Engineer: The target is the HTH tetR-type domain-containing protein from Gluconobacter wancherniae.

Target sequence: MEAILEAATKLFAERGLQGTTMSAVAEESGTAPGSLYRFFRNRDEVWDALLDRYVALRYDQLSELRACAPLMTTQELARHMVQDMQNRFQLRKLAMSFLEIREDLAPRRRELRLEILRRTADVLQAHAPEADPERLPVIARMASQMLRMVAGLEKVEADGEGAVMPELERALCLYLTDTLRRVP

Starting minibinder: GKIEKEAKKLFEKLFKIKNFSGLFEAIEEYAKIFKEYRKSKDPEEKKEYKEILKKAGAILEFLLEF

The two are predicted to dock like this:
Amino acid sequence: MEAILEAATKLFAERGLQGTTMSAVAEESGTAPGSLYRFFRNRDEVWDALLDRYVALRYDQLSELRACAPLMTTQELARHMVQDMQNRFQLRKLAMSFLEIREDLAPRRRELRLEILRRTADVLQAHAPEADPERLPVIARMASQMLRMVAGLEKVEADGEGAVMPELERALCLYLTDTLRRVP
Amino acid sequence: GKIEKEAKKLFEKLFKIKNFSGLFEAIEEYAKIFKEYRKSKDPEEKKEYKEILKKAGAILEFLLEF
């Protein structure tokens, strides 16, 4: 247990999340590969470490967007946000037939959601450096709520009601364009 | 056994997620295990499947959080 967790932690630090494999952890810990699977399956600490790894991936994705945001038009930013939400919704819809919500993780889900909002505000600040930083949390929250409409709008499109998803993108772009111009 | 092979494959897919394609592959593997869980009539086997599904499901839910 401790040797395996130490090996996983070391490899994550040295190679990042993407560079660490089960085989590498087995070699670093001196554990036979077959034994490693059985150990991981039953150890909450390993599953918690995986969860932390994927929380970090979500944060890294927003850091990448933040880095690009100064070079994007507001239309491009809105399109990216809608497309990202569409992809997540499609995968979530696929997964919801099989997933059970774990109520014991509700505090961590809340922490993740709050941090995503903070990082979204950072993306908006990078995109509009002269925007009032005190307004950005509310703007990020509103943008997040607009993006949640993807679920309802996708149903409307499936029913043959036309291309409503481009209208969401337009609405988000118009909102951000107007609200980010406001100076203190 | 069978459950161990399935769980190992799911765990490997989870370890490799870096983008939406990898996430889709992990969901596919998760769905295969879910189907075996539903088919199983052995209470101990169902319990093992359910434990795997609960732990892996939390990761997938966090990756899909808006």

Analyst: All structures and shifts in binding here are computed predictions, unconfirmed by measurement.

Engineer: Would changing the binder's E to Q at position 4 and F to Q at position 66 hurt its grip on the target?

Analyst: No, the predicted grip improves greatly, and this mutant becomes the baseline. In helix 1, E4 lies against target Y37 with a backbone hydrogen bond, whereas Q4 only grazes target R15. At the binder's tail, F66 contacts target M85, R88 and R148, while Q66 keeps M85. Binder E65 also gains packing against target R109 and R113. A polar tail may suit these arginine-rich surroundings, but neither change can be credited alone.

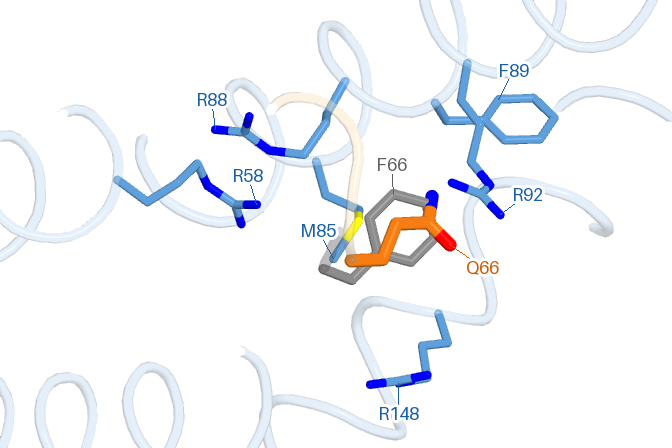
F to Q at position 66, with the old side chain gray, the new one orange, and target residues including M85, R88 and R148 blue. The close-ups each come from a single predicted structure, whose polar contacts are dashed; the text counts only contacts that most of the models share.

Engineer: Is the mutant with F to I at position 62 a stronger binder than the baseline?

Analyst: Yes, it is predicted to be stronger, and the change is kept. In helix 3, F62 contacts target L51, V55, L105, R108, R109 and L112. I62 sits against target Y54, V55 and R108 and retains the backbone hydrogen bond to R58, while binder E61 gains target L99 and L105. The smaller, branched side chain may let the helix settle better.

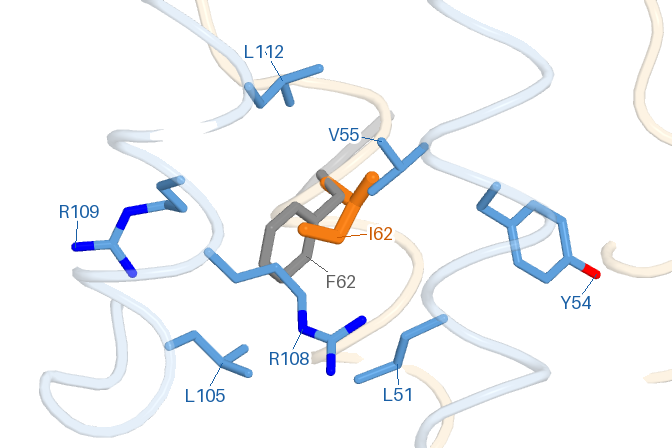
F to I at position 62, among target residues including L51, Y54, V55 and R108.

Engineer: Does L to K at position 63, together with E to Y at position 65, reduce binding?

Analyst: Yes, predicted binding falls sharply, so the baseline stands. Binder L63 rests against target Y54, and E65 in the tail forms salt bridges with target R109 and R113. The mutant cannot be placed reliably, so its contacts are unknown. Removing an acid and adding a positive charge near arginines is plausibly unfavorable, though the two effects cannot be separated.

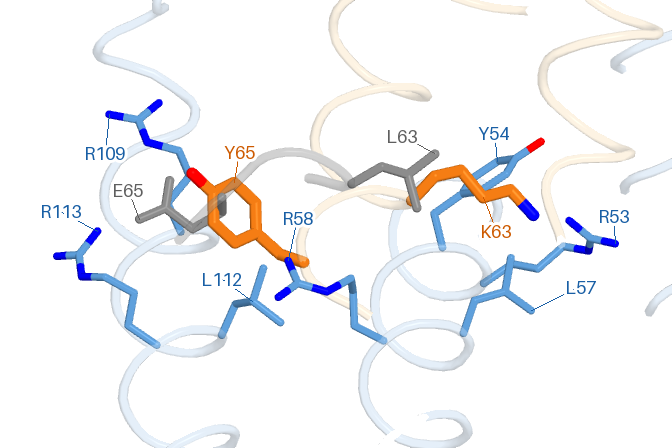
L to K at position 63 and E to Y at position 65, laid onto the earlier design's pose beside target Y54, R58, R109 and R113.

Engineer: Summarise the binding consequence of E to K at position 51 with A to M at position 58.

Analyst: Reduced binding is predicted, and neither helix 3 change is kept. E51 contacts target L17, while K51 only brushes target Q18. M58 keeps alanine's contact with target L51 and adds E103 and L105, but binder K54 loses its backbone hydrogen bond to target R102. The charge reversal, the added bulk or both could be responsible.

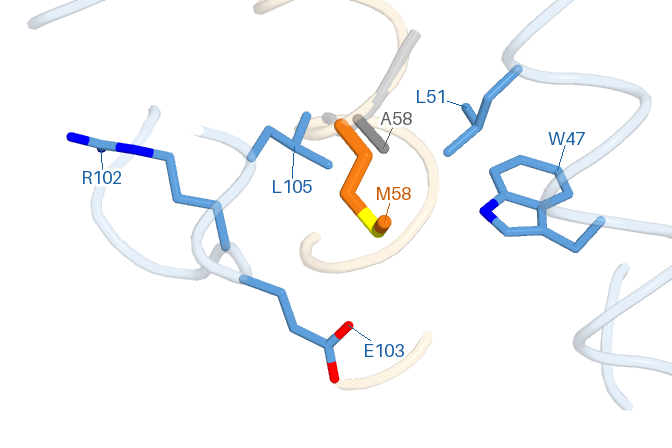
A to M at position 58, near target L51, R102, E103 and L105.

Engineer: What happens to binding with L to I at position 14?

Analyst: It is expected to stay put, and the baseline keeps leucine. Both versions of this helix 1 residue make a backbone hydrogen bond to target Y54. Isoleucine also leans against that tyrosine, with no evident benefit.

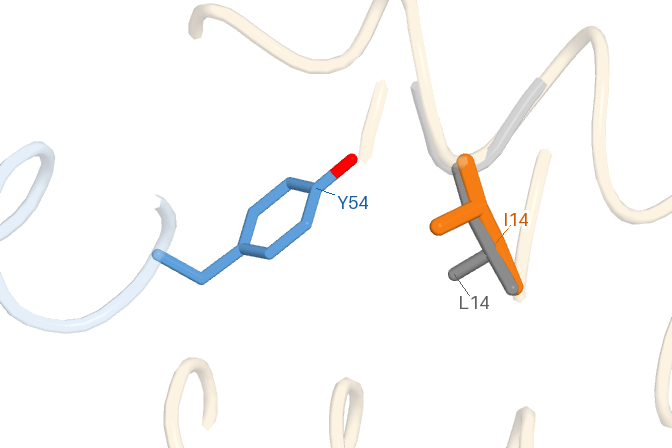
L to I at position 14, beside target Y54.

Engineer: Rate L to Q at position 64: helps, hurts, or neutral?

Analyst: It hurts badly in the prediction, so leucine stays. At the end of helix 3, L64 nestles against target L91 and R92. Glutamine trades that packing for a hydrogen bond to the backbone of R92, and binder F20 loses target D84. The polar bond apparently cannot replace the hydrophobic fit.

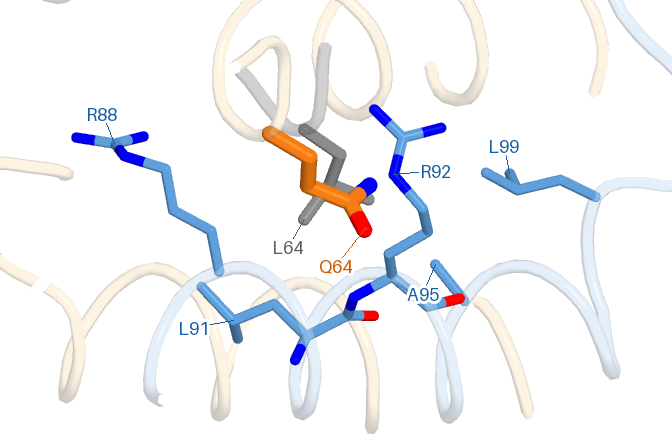
L to Q at position 64, with target R88, L91, R92, A95 and L99.

Engineer: Would Q to D at position 66 hurt the binder's grip?

Analyst: No, modelled binding holds steady, and the baseline is unchanged. Q66 contacts target M85 and R92, whereas aspartate only skims them and others nearby, including R88 and R148. Its negative charge finds no steady salt bridge, which suggests that merely being near arginines is not enough.

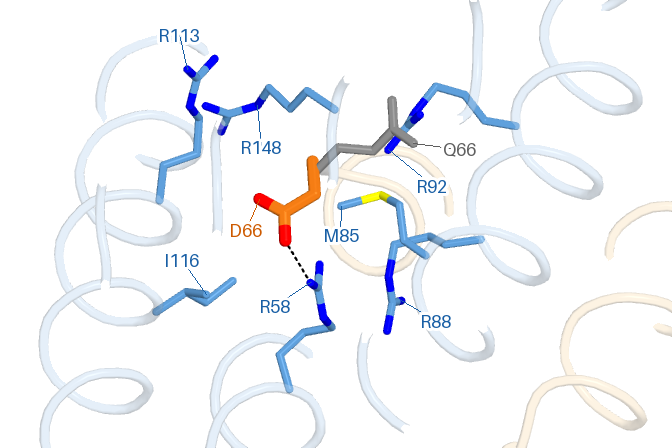
Q to D at position 66, among target residues including M85, R88, R92 and R148.

Engineer: Is the mutant with F to I at position 15 and I to M at position 52 stronger than the baseline?

Analyst: No, it is predicted to be far weaker and is dropped. From helix 1, F15 spans target E2, L5, E6, L50 and R53, with backbone hydrogen bonds to R53 and Y54. I15 reaches only target T9. In helix 3, I52 hardly meets target F12, and M52 has no stable partner. Losing the ring is the likelier cause, although that change is not tested alone.

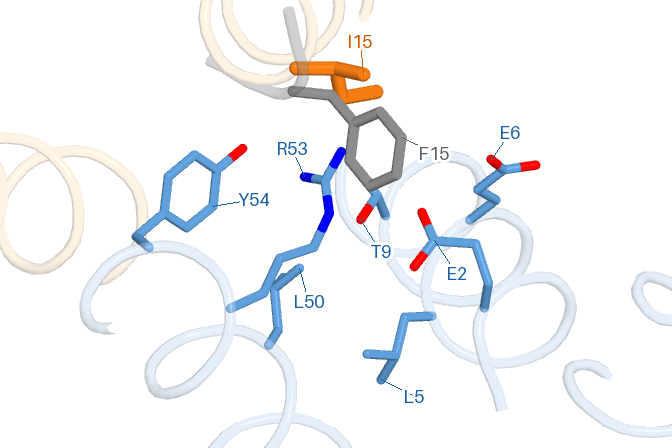
F to I at position 15, with target E2, L5, E6, T9, L50, R53 and Y54.

Engineer: Does K to F at position 8, with E to P at position 51, reduce binding?

Analyst: Yes, computed binding drops steeply, and both are discarded. K8 lightly touches target A13 and E14, and E51 contacts target L17. In the mutant the binder shifts, putting F8 against target M22, P33 and L36, and P51 against target R41. The new ring may favor another patch, and proline may distort helix 3, but their shares are unclear.

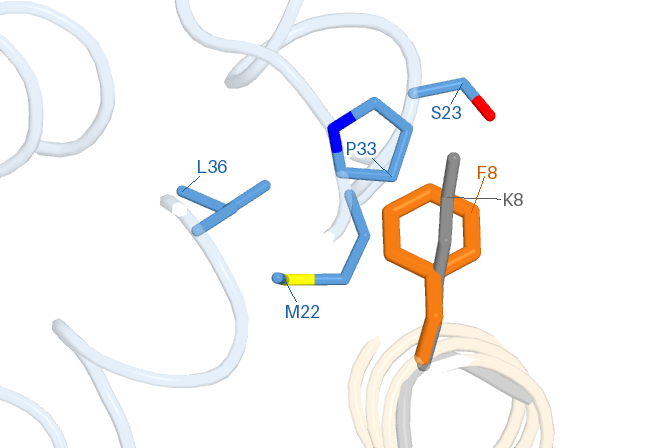
K to F at position 8, with the old binder laid onto the new pose near target M22, P33 and L36.

Engineer: Sum up what F to V at position 20 does to binding.

Analyst: Predicted binding is reduced, so phenylalanine remains. In helix 2, F20 covers target D84, N87, R88 and L91, of which valine retains just N87. It is probably too short to cover this stretch of target helix.

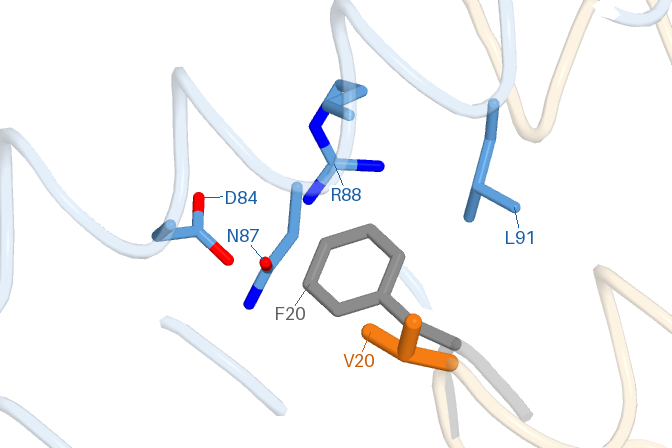
F to V at position 20, facing target D84, N87, R88 and L91.

Engineer: What happens to binding with K to M at position 55?

Analyst: It is expected to go up, and this mutant becomes the baseline. In helix 3, K55 lies against target F12 and W47, and methionine adds G16 and L17. An uncharged, flexible chain probably suits this largely nonpolar patch better. Binder E51 also trades packing against target L17 for a hydrogen bond to its backbone, and binder I59 gains target W47, although binder F11 loses target F12 and W47.

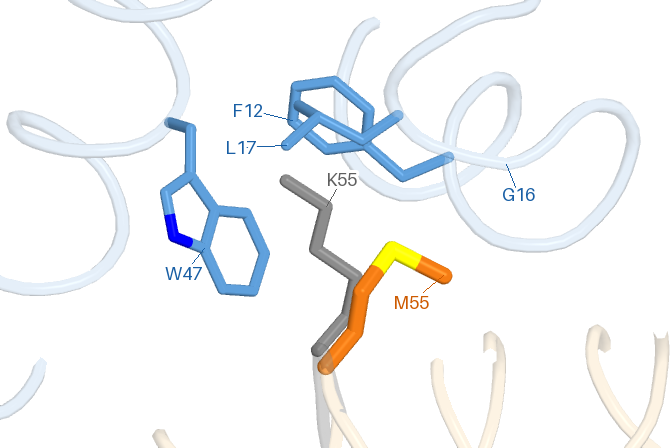
K to M at position 55, with target F12, G16, L17 and W47.

Engineer: Does L to Q at position 63 rate as helpful, harmful or neutral?

Analyst: Very harmful, by the prediction, so it is not kept. In helix 3, L63 contacts target Y54 and makes a backbone hydrogen bond to target R88. Q63 meets target L5 instead, and binder F15 loses target E2 and L50. A hydrophobic residue here may keep the binder seated, which would also fit the earlier mutant carrying lysine.

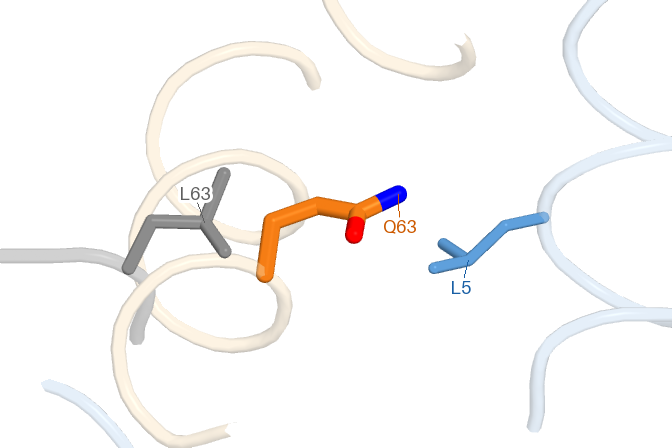
L to Q at position 63, with the old binder laid onto the new pose beside target L5.

Engineer: Would E to M at position 51 hurt the grip on the target?

Analyst: Yes, it weakens modelled binding, and glutamate stays. E51 hydrogen-bonds to the backbone of target L17, while methionine lies against target R15 instead. Losing that polar link probably explains the drop. The earlier mutants replacing E51 also fare worse, but they carry second changes and their baseline lacks this bond.

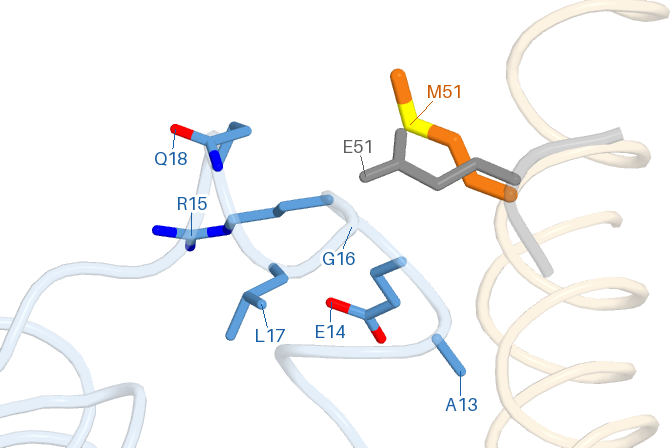
E to M at position 51, near target R15, G16, L17 and Q18.

Engineer: Does A to V at position 7 make a stronger binder than the baseline?

Analyst: No, a weaker one is predicted, so alanine is retained. Either residue in helix 1 touches target A13, so that contact does not explain it. With valine, binder F15 loses target L50 and binder E51 loses its bond to target L17, hinting that extra bulk nudges the binder out of place.

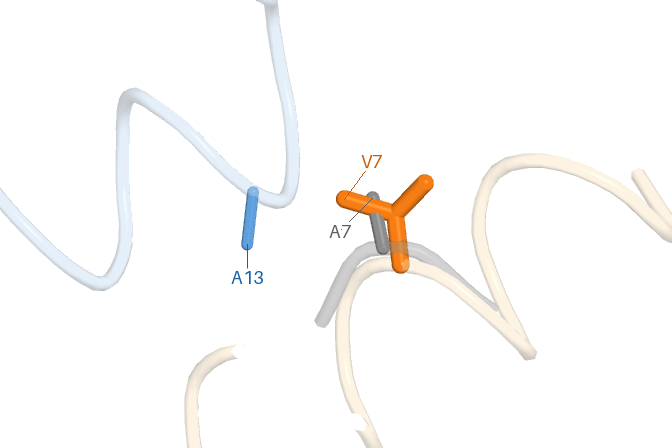
A to V at position 7, opposite target A13.

Engineer: Does M to L at position 55 reduce binding?

Analyst: No, predicted binding holds, and the baseline keeps methionine. Leucine preserves the contacts with target G16, L17 and W47 but misses F12. Nonpolar character seems to matter more here than the difference between these shapes.

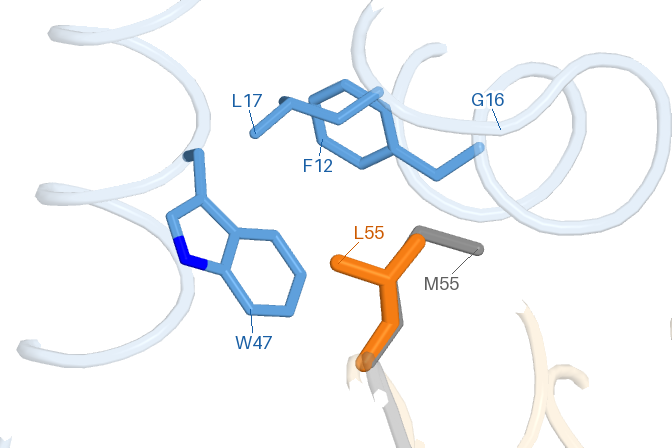
M to L at position 55, with target F12, G16, L17 and W47.

Engineer: Summarise the consequence of I to Y at position 62.

Analyst: Greatly reduced binding is predicted, so isoleucine stays. In this baseline, I62 contacts target L51, Y54, V55 and R108. Tyrosine adds target L105 and a hydrogen bond to R108, but gives up Y54 and the backbone hydrogen bond to R58. Since phenylalanine also trails isoleucine, the site seems to prefer a compact aliphatic side chain to a ring.

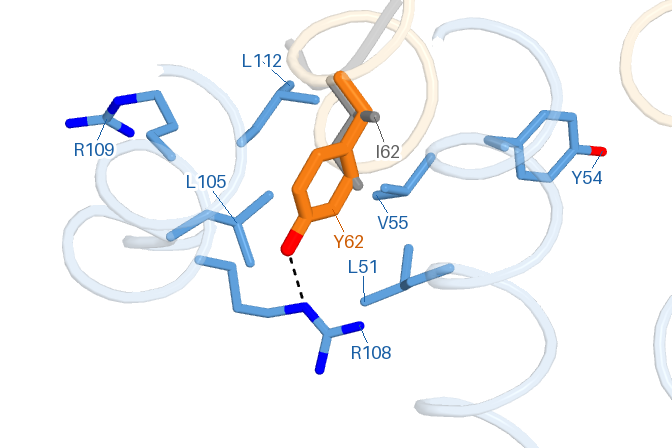
I to Y at position 62, among target residues including L51, Y54, V55, L105 and R108.

Engineer: Which design comes out best overall?

Analyst: The one carrying E to Q at position 4, K to M at position 55, F to I at position 62 and F to Q at position 66. It is predicted to bind far better than the start, with a confidently modelled interface.

Its sequence: GKIQKEAKKLFEKLFKIKNFSGLFEAIEEYAKIFKEYRKSKDPEEKKEYKEILKMAGAILEILLEQ

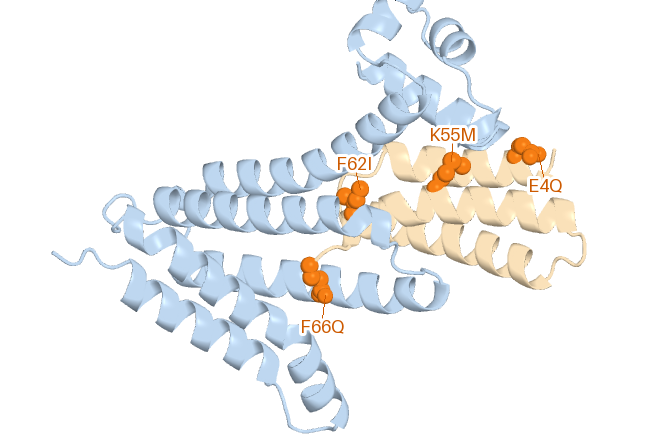
The whole final complex, with the target pale blue, the binder pale orange and the side chains that differ from the start as orange spheres.

Engineer: What does this target want from a binder?

Analyst: The predictions favor a hydrophobic face on helix 3: methionine or leucine at 55 against target L17 and W47, isoleucine at 62 and leucine at 63 against target Y54, and leucine at 64 against target L91 and R92. They favor a broad ring at binder position 20 and probably at 15, with a small alanine at 7. Helix 2 also lines target L91, L94, A95 and F98 through binder L23, F24, I27, Y30, A31 and F34, though no mutant tests those positions.

Around that core, they favor glutamate at 51 for the backbone of target L17, and probably at 65 for target R109 and R113. Position 66 accepts glutamine or aspartate. They argue against polar replacements at 63 or 64, rings at 62, a shorter side chain at 20 and more bulk at 7. A new hydrogen bond does not appear to repay lost packing at either 62 or 64.